# Edits to a Two-Helix Minibinder against a DUF2384 Domain-Containing Protein

The target is a bacterial DUF2384 domain-containing protein.

Target sequence: MDRNSTENNKKKWEALVDFISLKFGDGKKLDLQAILFLIGVNELGQGYRDFTKDEKINLLHIAICKLLSRYGYYEYIGKDEDGWPHWKTNTTLPPLKGGEQTILMKEASILYFSESGIDF

Starting design, the first running best: EEEEEKEERREELQDIFISLLFALPRLESILEEIATDGEGRRAARAIIRAAKALLIAFEELYERANQ

Computed backbone of the complex, before any changes:
Amino acid sequence: MDRNSTENNKKKWEALVDFISLKFGDGKKLDLQAILFLIGVNELGQGYRDFTKDEKINLLHIAICKLLSRYGYYEYIGKDEDGWPHWKTNTTLPPLKGGEQTILMKEASILYFSESGIDF
Amino acid sequence: EEEEEKEERREELQDIFISLLFALPRLESILEEIATDGEGRRAARAIIRAAKALLIAFEELYERANQ
């Protein structure tokens, strides 16, 4: 991976953050956790509602599973009776340092919103 | 500068939080596999509940640090 690719991904990340913050940030700049939360809400498909703190963590979990399924690490197995999607591990992730995991989540989030047809 | 040091700390904190989020699904999978009786399942649920509480507290602290 060359430096130009890394710099372009950083610029794409900042553009995504600015776009999402304008739409959902209510005057504040959103961070990765907020973007993952929005991905989880979209995957749940129930629209915005008052989520409990436990449900918010579950939504972050859902987002990570969905994003990692693109790379083959998780397989979607369906929704439960309450409409919550579930995944099972398909393979074990290679050991990634925390910084590498964050970069992967940012890159996957960019792709997620790009595939939704959002231009940023 | 001081602003640059604060940004580096925010990035490190985010990396740690993301690491914990990555671990949670794997932890759930492992605990489901090994918890084969009522006592084991109760312990597994307690562990997951504690991990989620930690993540909730972490997110609240991180959000305050970014205000």

Every structure described here is a computed model, and the rankings of the designs derive from scores on those modelled interfaces, not from any measurement of binding.

1. The first edit was S19R, in helix 1 of the binder. S19 made a hydrogen bond to the target's Q101. As long as S19R is included, the binder is predicted to underperform the running best, which therefore stayed as it was. The model gave no reliable placement for R19, so its contacts cannot be read. A likely reason is the loss of the small polar serine's bond to Q101.

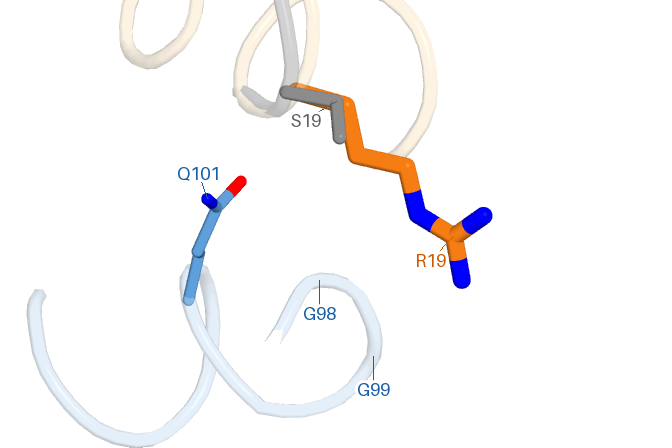
S19R in close-up, with the old side chain in gray, the new one in orange and the target's G98, G99 and Q101 in blue. In every panel, a dashed line is a polar contact in that particular model; only those that persist from model to model count as bonds in the text.

2. The second round tried E32T, near the end of helix 1, where E32 had no steady contact with the target. The E32T variant's predicted affinity probably stays level with the running best, and the edit was not carried forward. T32 also made no steady contact. Exchanging a charged side chain for a small polar one probably matters little where neither meets the target.

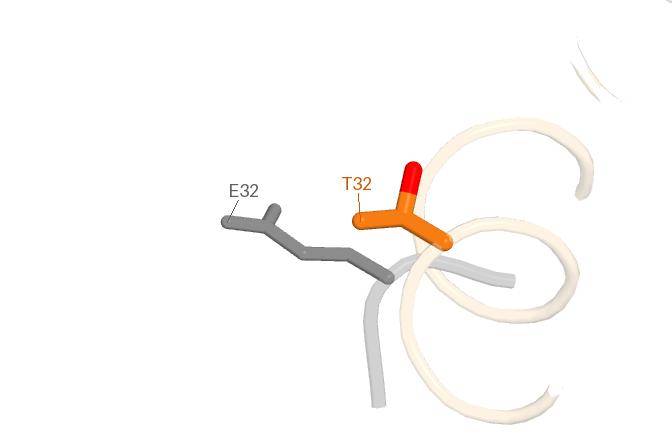
E32T in close-up, with no target residue close enough to be drawn.

3. The edit was L55V, in helix 2, where L55 packed against the target's I57. Set against the running best, L55V was predicted to be equivalent, and the running best was kept. V55 still packed on I57, although binder residue K52 lost its contacts with I57 and N58, and P25 lost its contact with C65. Valine is smaller than leucine but equally hydrophobic, which may be why the exchange was tolerated.

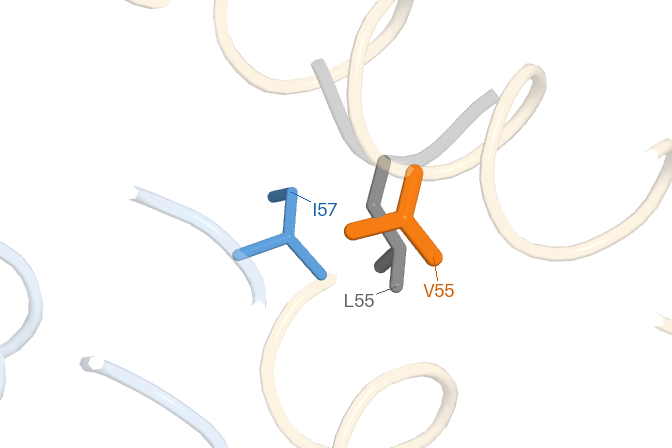
L55V in close-up, with the target's I57.

4. This round joined two helix 1 edits, Q14H/S19H. Q14 had a hydrogen bond to the target's Q33, and S19 had one to Q101. As long as Q14H/S19H is included, the binder is predicted to fall far short of the running best, which was retained. Neither histidine was placed with confidence. The bulkier rings may not have replaced the two polar contacts, but the round cannot say which edit cost more.

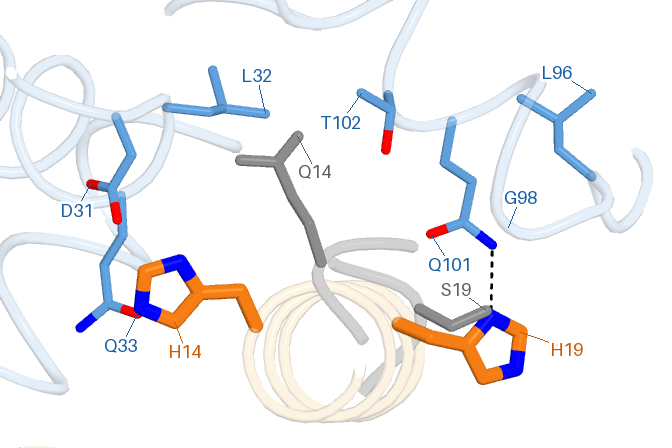
Q14H and S19H in close-up, with the target's D31, L32, Q33, L96, G98, Q101 and T102.

5. The edits were D15F/L55K, one in each helix. D15 lay against the target's G98 and G99 and made a hydrogen bond to T102, while L55 packed on I57. The D15F/L55K variant's predicted affinity probably sinks far below the running best, so neither edit was kept. The model settled on no dependable pose for either residue. Lysine would bring a charge to hydrophobic I57, a plausible handicap, though the effect of D15F was not separated from it.

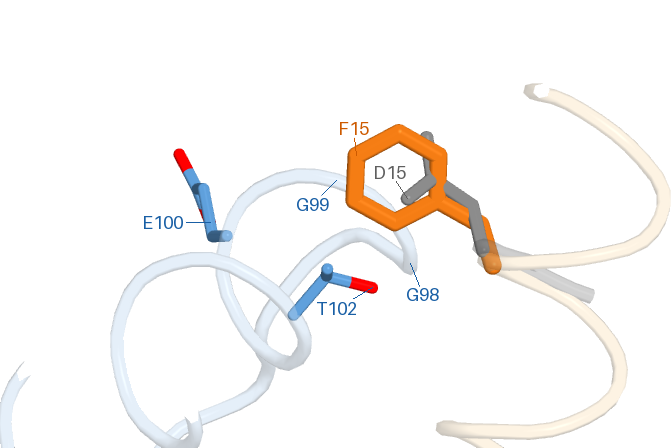
D15F laid onto the earlier design's pose, with the target's G98, G99, E100 and T102.

6. This round tried E28Y/E60D. In helix 1, E28 only grazed the target's H61; in helix 2, E60 packed on K53 and formed a salt bridge with it. Set against the running best, E28Y/E60D was predicted to be better, and both edits were carried forward. Y28 now packed on H61, D60 kept the salt bridge, and P25 gained a contact with I64. The aromatic ring beside H61 is a likely contributor, but the edits were not tested apart.

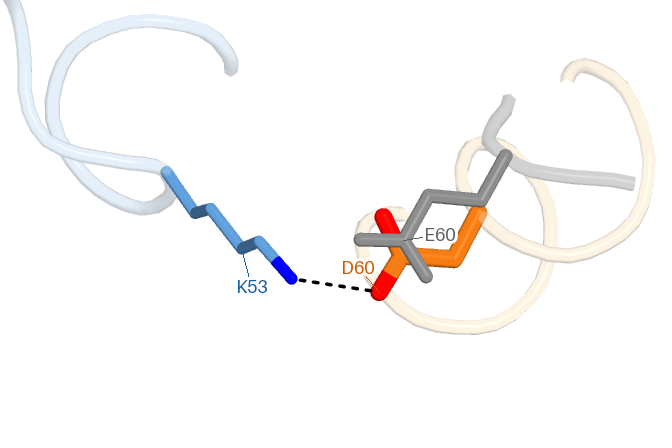
E60D in close-up, with the target's K53.

7. The edits were I18L/F22T, both in helix 1. I18 packed on the target's L32 and Q101, and F22 on L68, Q101 and M105. As long as I18L/F22T is included, the binder is predicted to underperform the running best by a wide margin, and the running best stood. Neither new side chain had a trustworthy position. Threonine is smaller and more polar than phenylalanine, so it probably fills this largely hydrophobic site poorly, though I18L may have contributed.

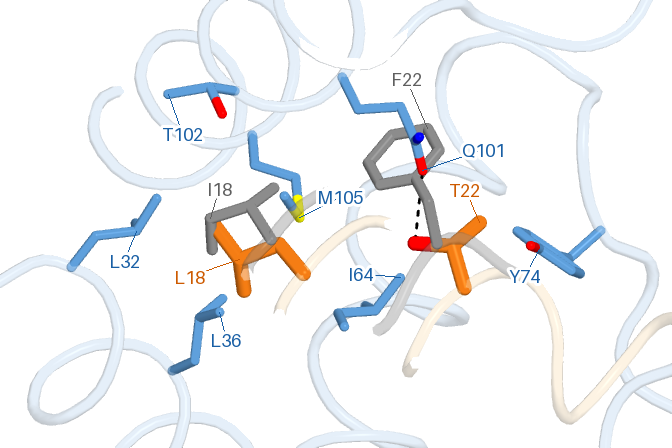
F22T and I18L in close-up, with the target's L32, L36, I64, Y74, Q101, T102 and M105.

8. Three edits came together, F22Q/Y28R/L55W. F22 packed on the target's L68, Q101 and M105, Y28 on H61, and L55 on I57. The F22Q/Y28R/L55W variant's predicted affinity probably sinks far below the running best, which remained in place. No new contact could be assigned with confidence. Putting polar glutamine in place of an aromatic ring is a reasonable suspect, but the three effects cannot be separated.

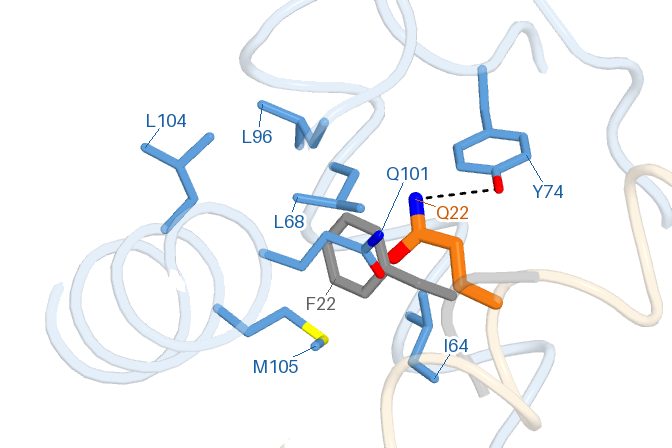
F22Q in close-up, with the target's I64, L68, Y74, L96, Q101, L104 and M105.

9. The edits were Y28N/I56F/D60Q. Y28 packed on the target's H61, I56 on K53 and I57, and D60 formed a salt bridge with K53. Set against the running best, Y28N/I56F/D60Q was predicted to be worse, and none of it was kept. F56 held the contacts of I56, but N28 only brushed H61 and Q60 had no steady contact. Uncharged glutamine cannot form a salt bridge with K53, which may explain part of the drop.

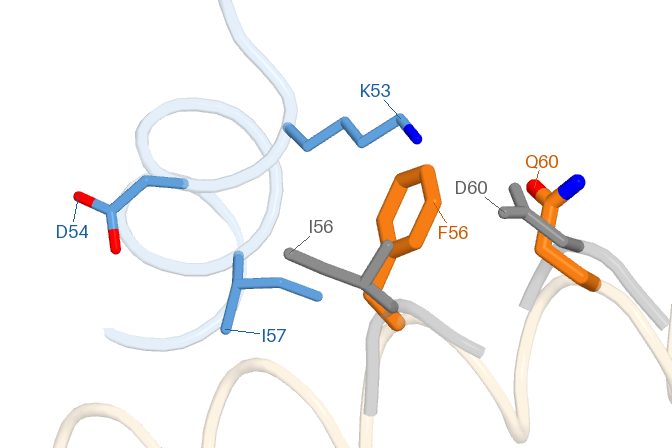
I56F and D60Q in close-up, with the target's K53, D54 and I57.

10. The edit was P25A, within helix 1. P25 packed on the target's H61, I64, C65 and Y74. As long as P25A is included, the binder is predicted to outbind the running best, and A25 was carried forward. A25 gave up that packing, but its backbone made a hydrogen bond to Y74; Q14 also gained a contact with L32, and S29 one with T89. Alanine suits a helix far better than proline does, which may outweigh the lost packing.

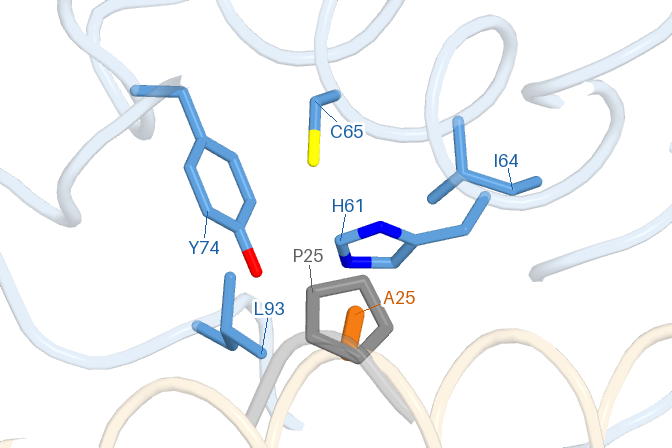
P25A in close-up, with the target's H61, I64, C65, Y74 and L93.

11. The edit was D15I. D15 packed on the target's G98 and G99 and had a hydrogen bond to T102. The D15I variant's predicted affinity probably stays level with the running best, so D15 was retained. I15 kept the glycine contacts but not the bond to T102, while S19 gained a hydrogen bond to Q101 and Y62 one to D31. These gains may have offset the lost polar contact.

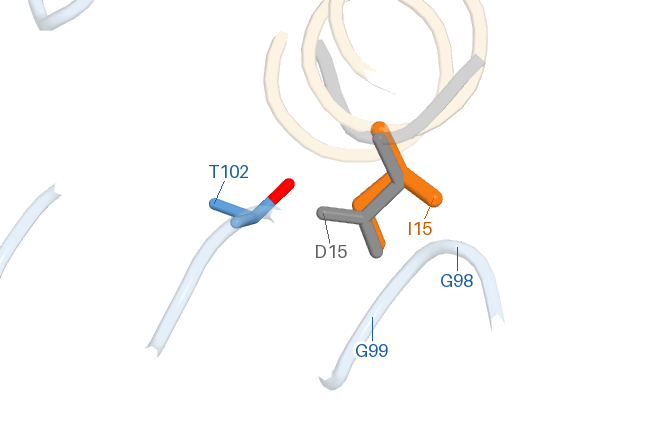
D15I in close-up, with the target's G98, G99 and T102.

12. This round joined F17L/L55V/E59L. F17 packed on the target's Q33 and L60, L55 packed on I57, and E59 had no steady contact. Set against the running best, F17L/L55V/E59L was predicted to be better, and all three edits were carried forward. L17 kept only Q33, V55 kept I57, and L59 now packed on Q33. Y62 and N66 gained hydrogen bonds to D31, while Q14 lost its bond to Q33 and S29 its contact with T89. L55V alone had been level in an earlier background, so the gain probably owes more to the other edits or to the combination.

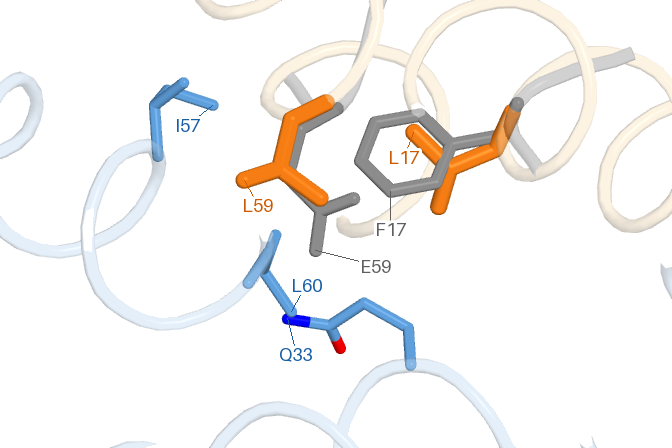
F17L and E59L in close-up, with the target's Q33, I57 and L60.

13. The edits were D15S/R26M/Y28R, all in helix 1. D15 packed on the target's G98 and had a hydrogen bond to T102, R26 packed on L93, and Y28 on H61. As long as D15S/R26M/Y28R is included, the binder is predicted to underperform the running best, which was left unchanged. S15 made a hydrogen bond to the backbone of G98, M26 kept L93, and R28 kept H61 and added a hydrogen bond to N58. Q14 lost T102 and L59 lost Q33, but the contacts do not clearly explain the decline.

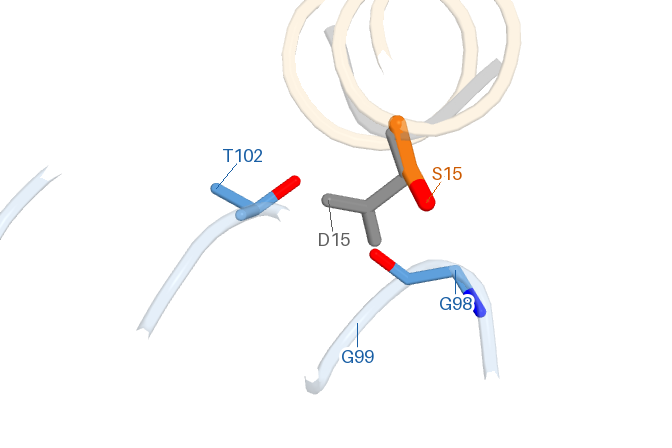
D15S in close-up, with the target's G98, G99 and T102.

14. The edit was E63V, in helix 2, where E63 only skimmed the target's Q33. The E63V variant's predicted affinity probably stays level with the running best, and E63 was kept. V63 touched Q33 just as lightly, while N66 lost its hydrogen bond to D31. With so little contact before or after, the side chain's change of character probably counts for little.

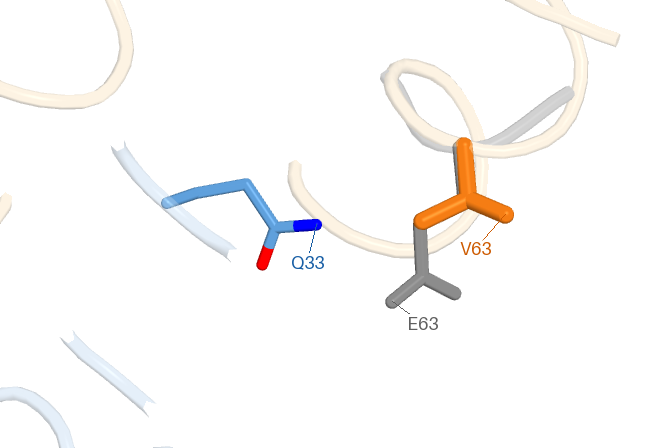
E63V in close-up, with the target's Q33.

15. The edits were S19R/I34T. In this background S19 had only slight contact with the target's G98 and Q101, and I34 had no steady contact. Set against the running best, S19R/I34T was predicted to be equivalent, and neither edit was adopted. R19 lightly touched K97, G98 and Q101, and T34 remained without steady contact. S19R had ranked worse in the first round, when S19 still held its hydrogen bond to Q101; here there was perhaps less to lose.

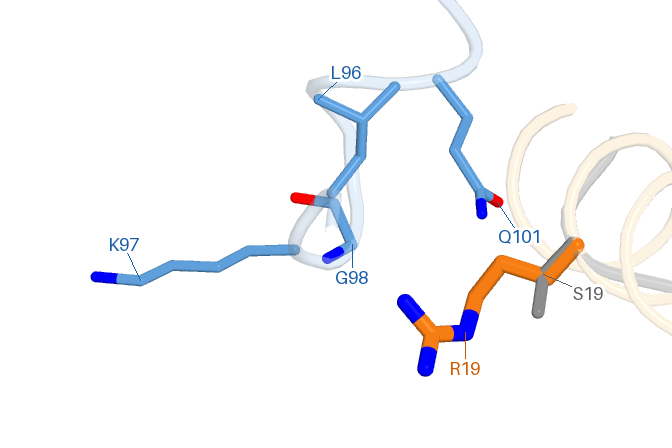
S19R in close-up, with the target's L96, K97, G98 and Q101.

16. The edits were L21I/Y62H/Q67F. L21 packed on the target's L60 and I64, Y62 packed on D31 and Q33 with a hydrogen bond to D31, and Q67 barely reached K28. As long as L21I/Y62H/Q67F is included, the binder is predicted to fall well behind the running best, which was kept. I21 held both its contacts, H62 made a hydrogen bond to Q33 but left D31, and F67 had no steady contact. The lost contacts at D31, including the hydrogen bond from N66, are a possible cause, not an isolated one.

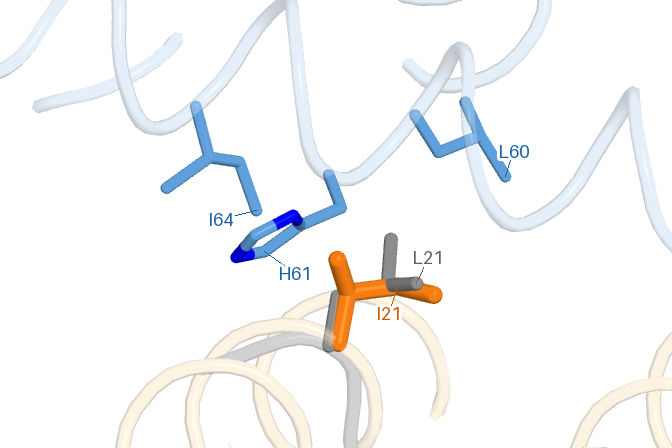
L21I in close-up, with the target's L60, H61 and I64.

17. The edits were R26A/Y28H/K52P. R26 packed on the target's L93, Y28 on H61, and K52 formed a salt bridge with D54, packed on I57 and had a hydrogen bond to N58. The R26A/Y28H/K52P variant's predicted affinity probably sinks far below the running best, and no edit was kept. A26 made a backbone hydrogen bond to Y74, H28 still packed on H61, and P52 only grazed I57. Proline is uncharged and disrupts helices, so K52P is the likeliest culprit, though unproven.

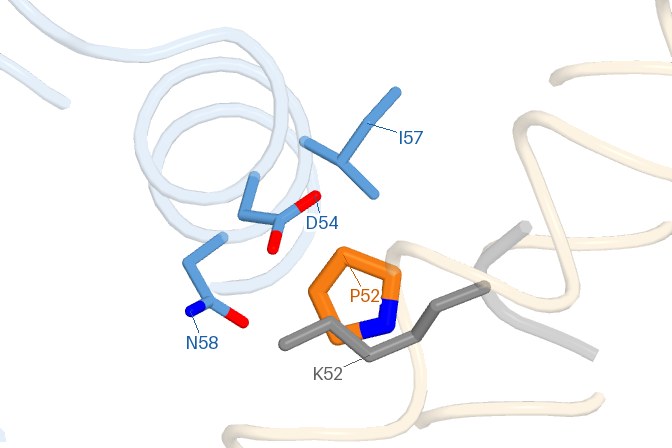
K52P in close-up, with the target's D54, I57 and N58.

18. The edit was Q14E, in helix 1, where Q14 packed on the target's T102. Set against the running best, Q14E was predicted to be equivalent, and Q14 was retained. E14 kept T102 and formed a salt bridge with K106, but it also sat close to the like charge of D31. Attraction and repulsion may roughly cancel.

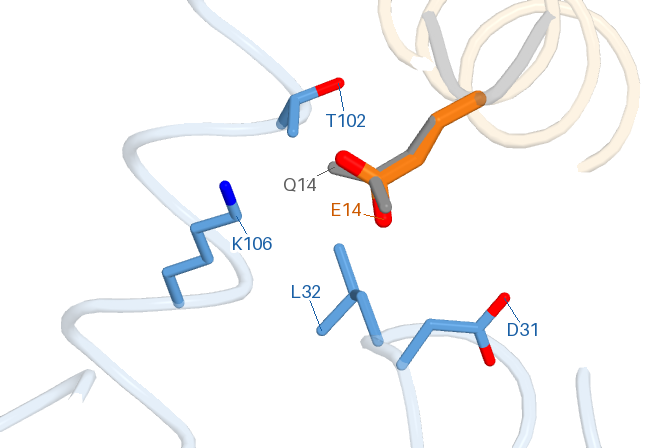
Q14E in close-up, with the target's D31, L32, T102 and K106.

The overall best was therefore the design from round 12, carrying F17L, P25A, E28Y, L55V, E59L and E60D. It was predicted to be far better than the starting design.

Final design: EEEEEKEERREELQDILISLLFALARLYSILEEIATDGEGRRAARAIIRAAKALVIAFLDLYERANQ

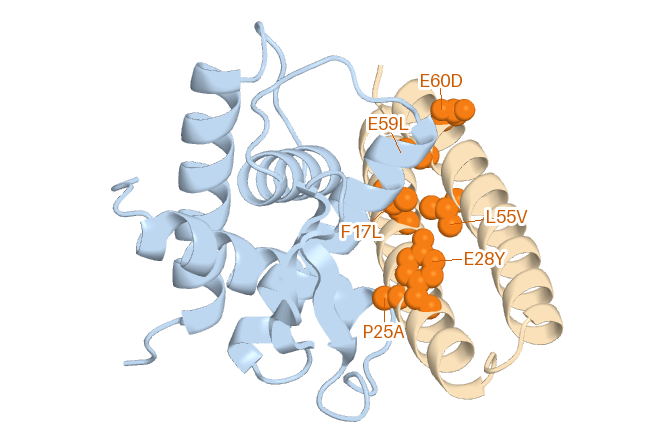
The whole final complex, with the target in pale blue, the binder in pale orange and the side chains that differ from the start as orange spheres.

What the predictions favor is a hydrophobic stripe on helix 1, with I18, L21 and F22 set against the target's L32, L60, I64, L68 and M105. Polar replacements at 22 appeared only in variants that fell far behind, always with other edits. Position 28 seems to want an aromatic side chain beside H61, and position 25 favors alanine over proline. Position 15 accepted aspartate or isoleucine equally.

On helix 2, K52 should keep its charge near D54, and an acidic residue at 60 should face K53. Position 55 suits a modest hydrophobic side chain against I57; lysine and tryptophan there came only in combinations that did far worse. L59 beside Q33, and Y62 and N66 near D31, belong to the best design, though their separate worth is untested. Proline inside either helix looks best avoided, while positions 32 and 63 appear free to vary.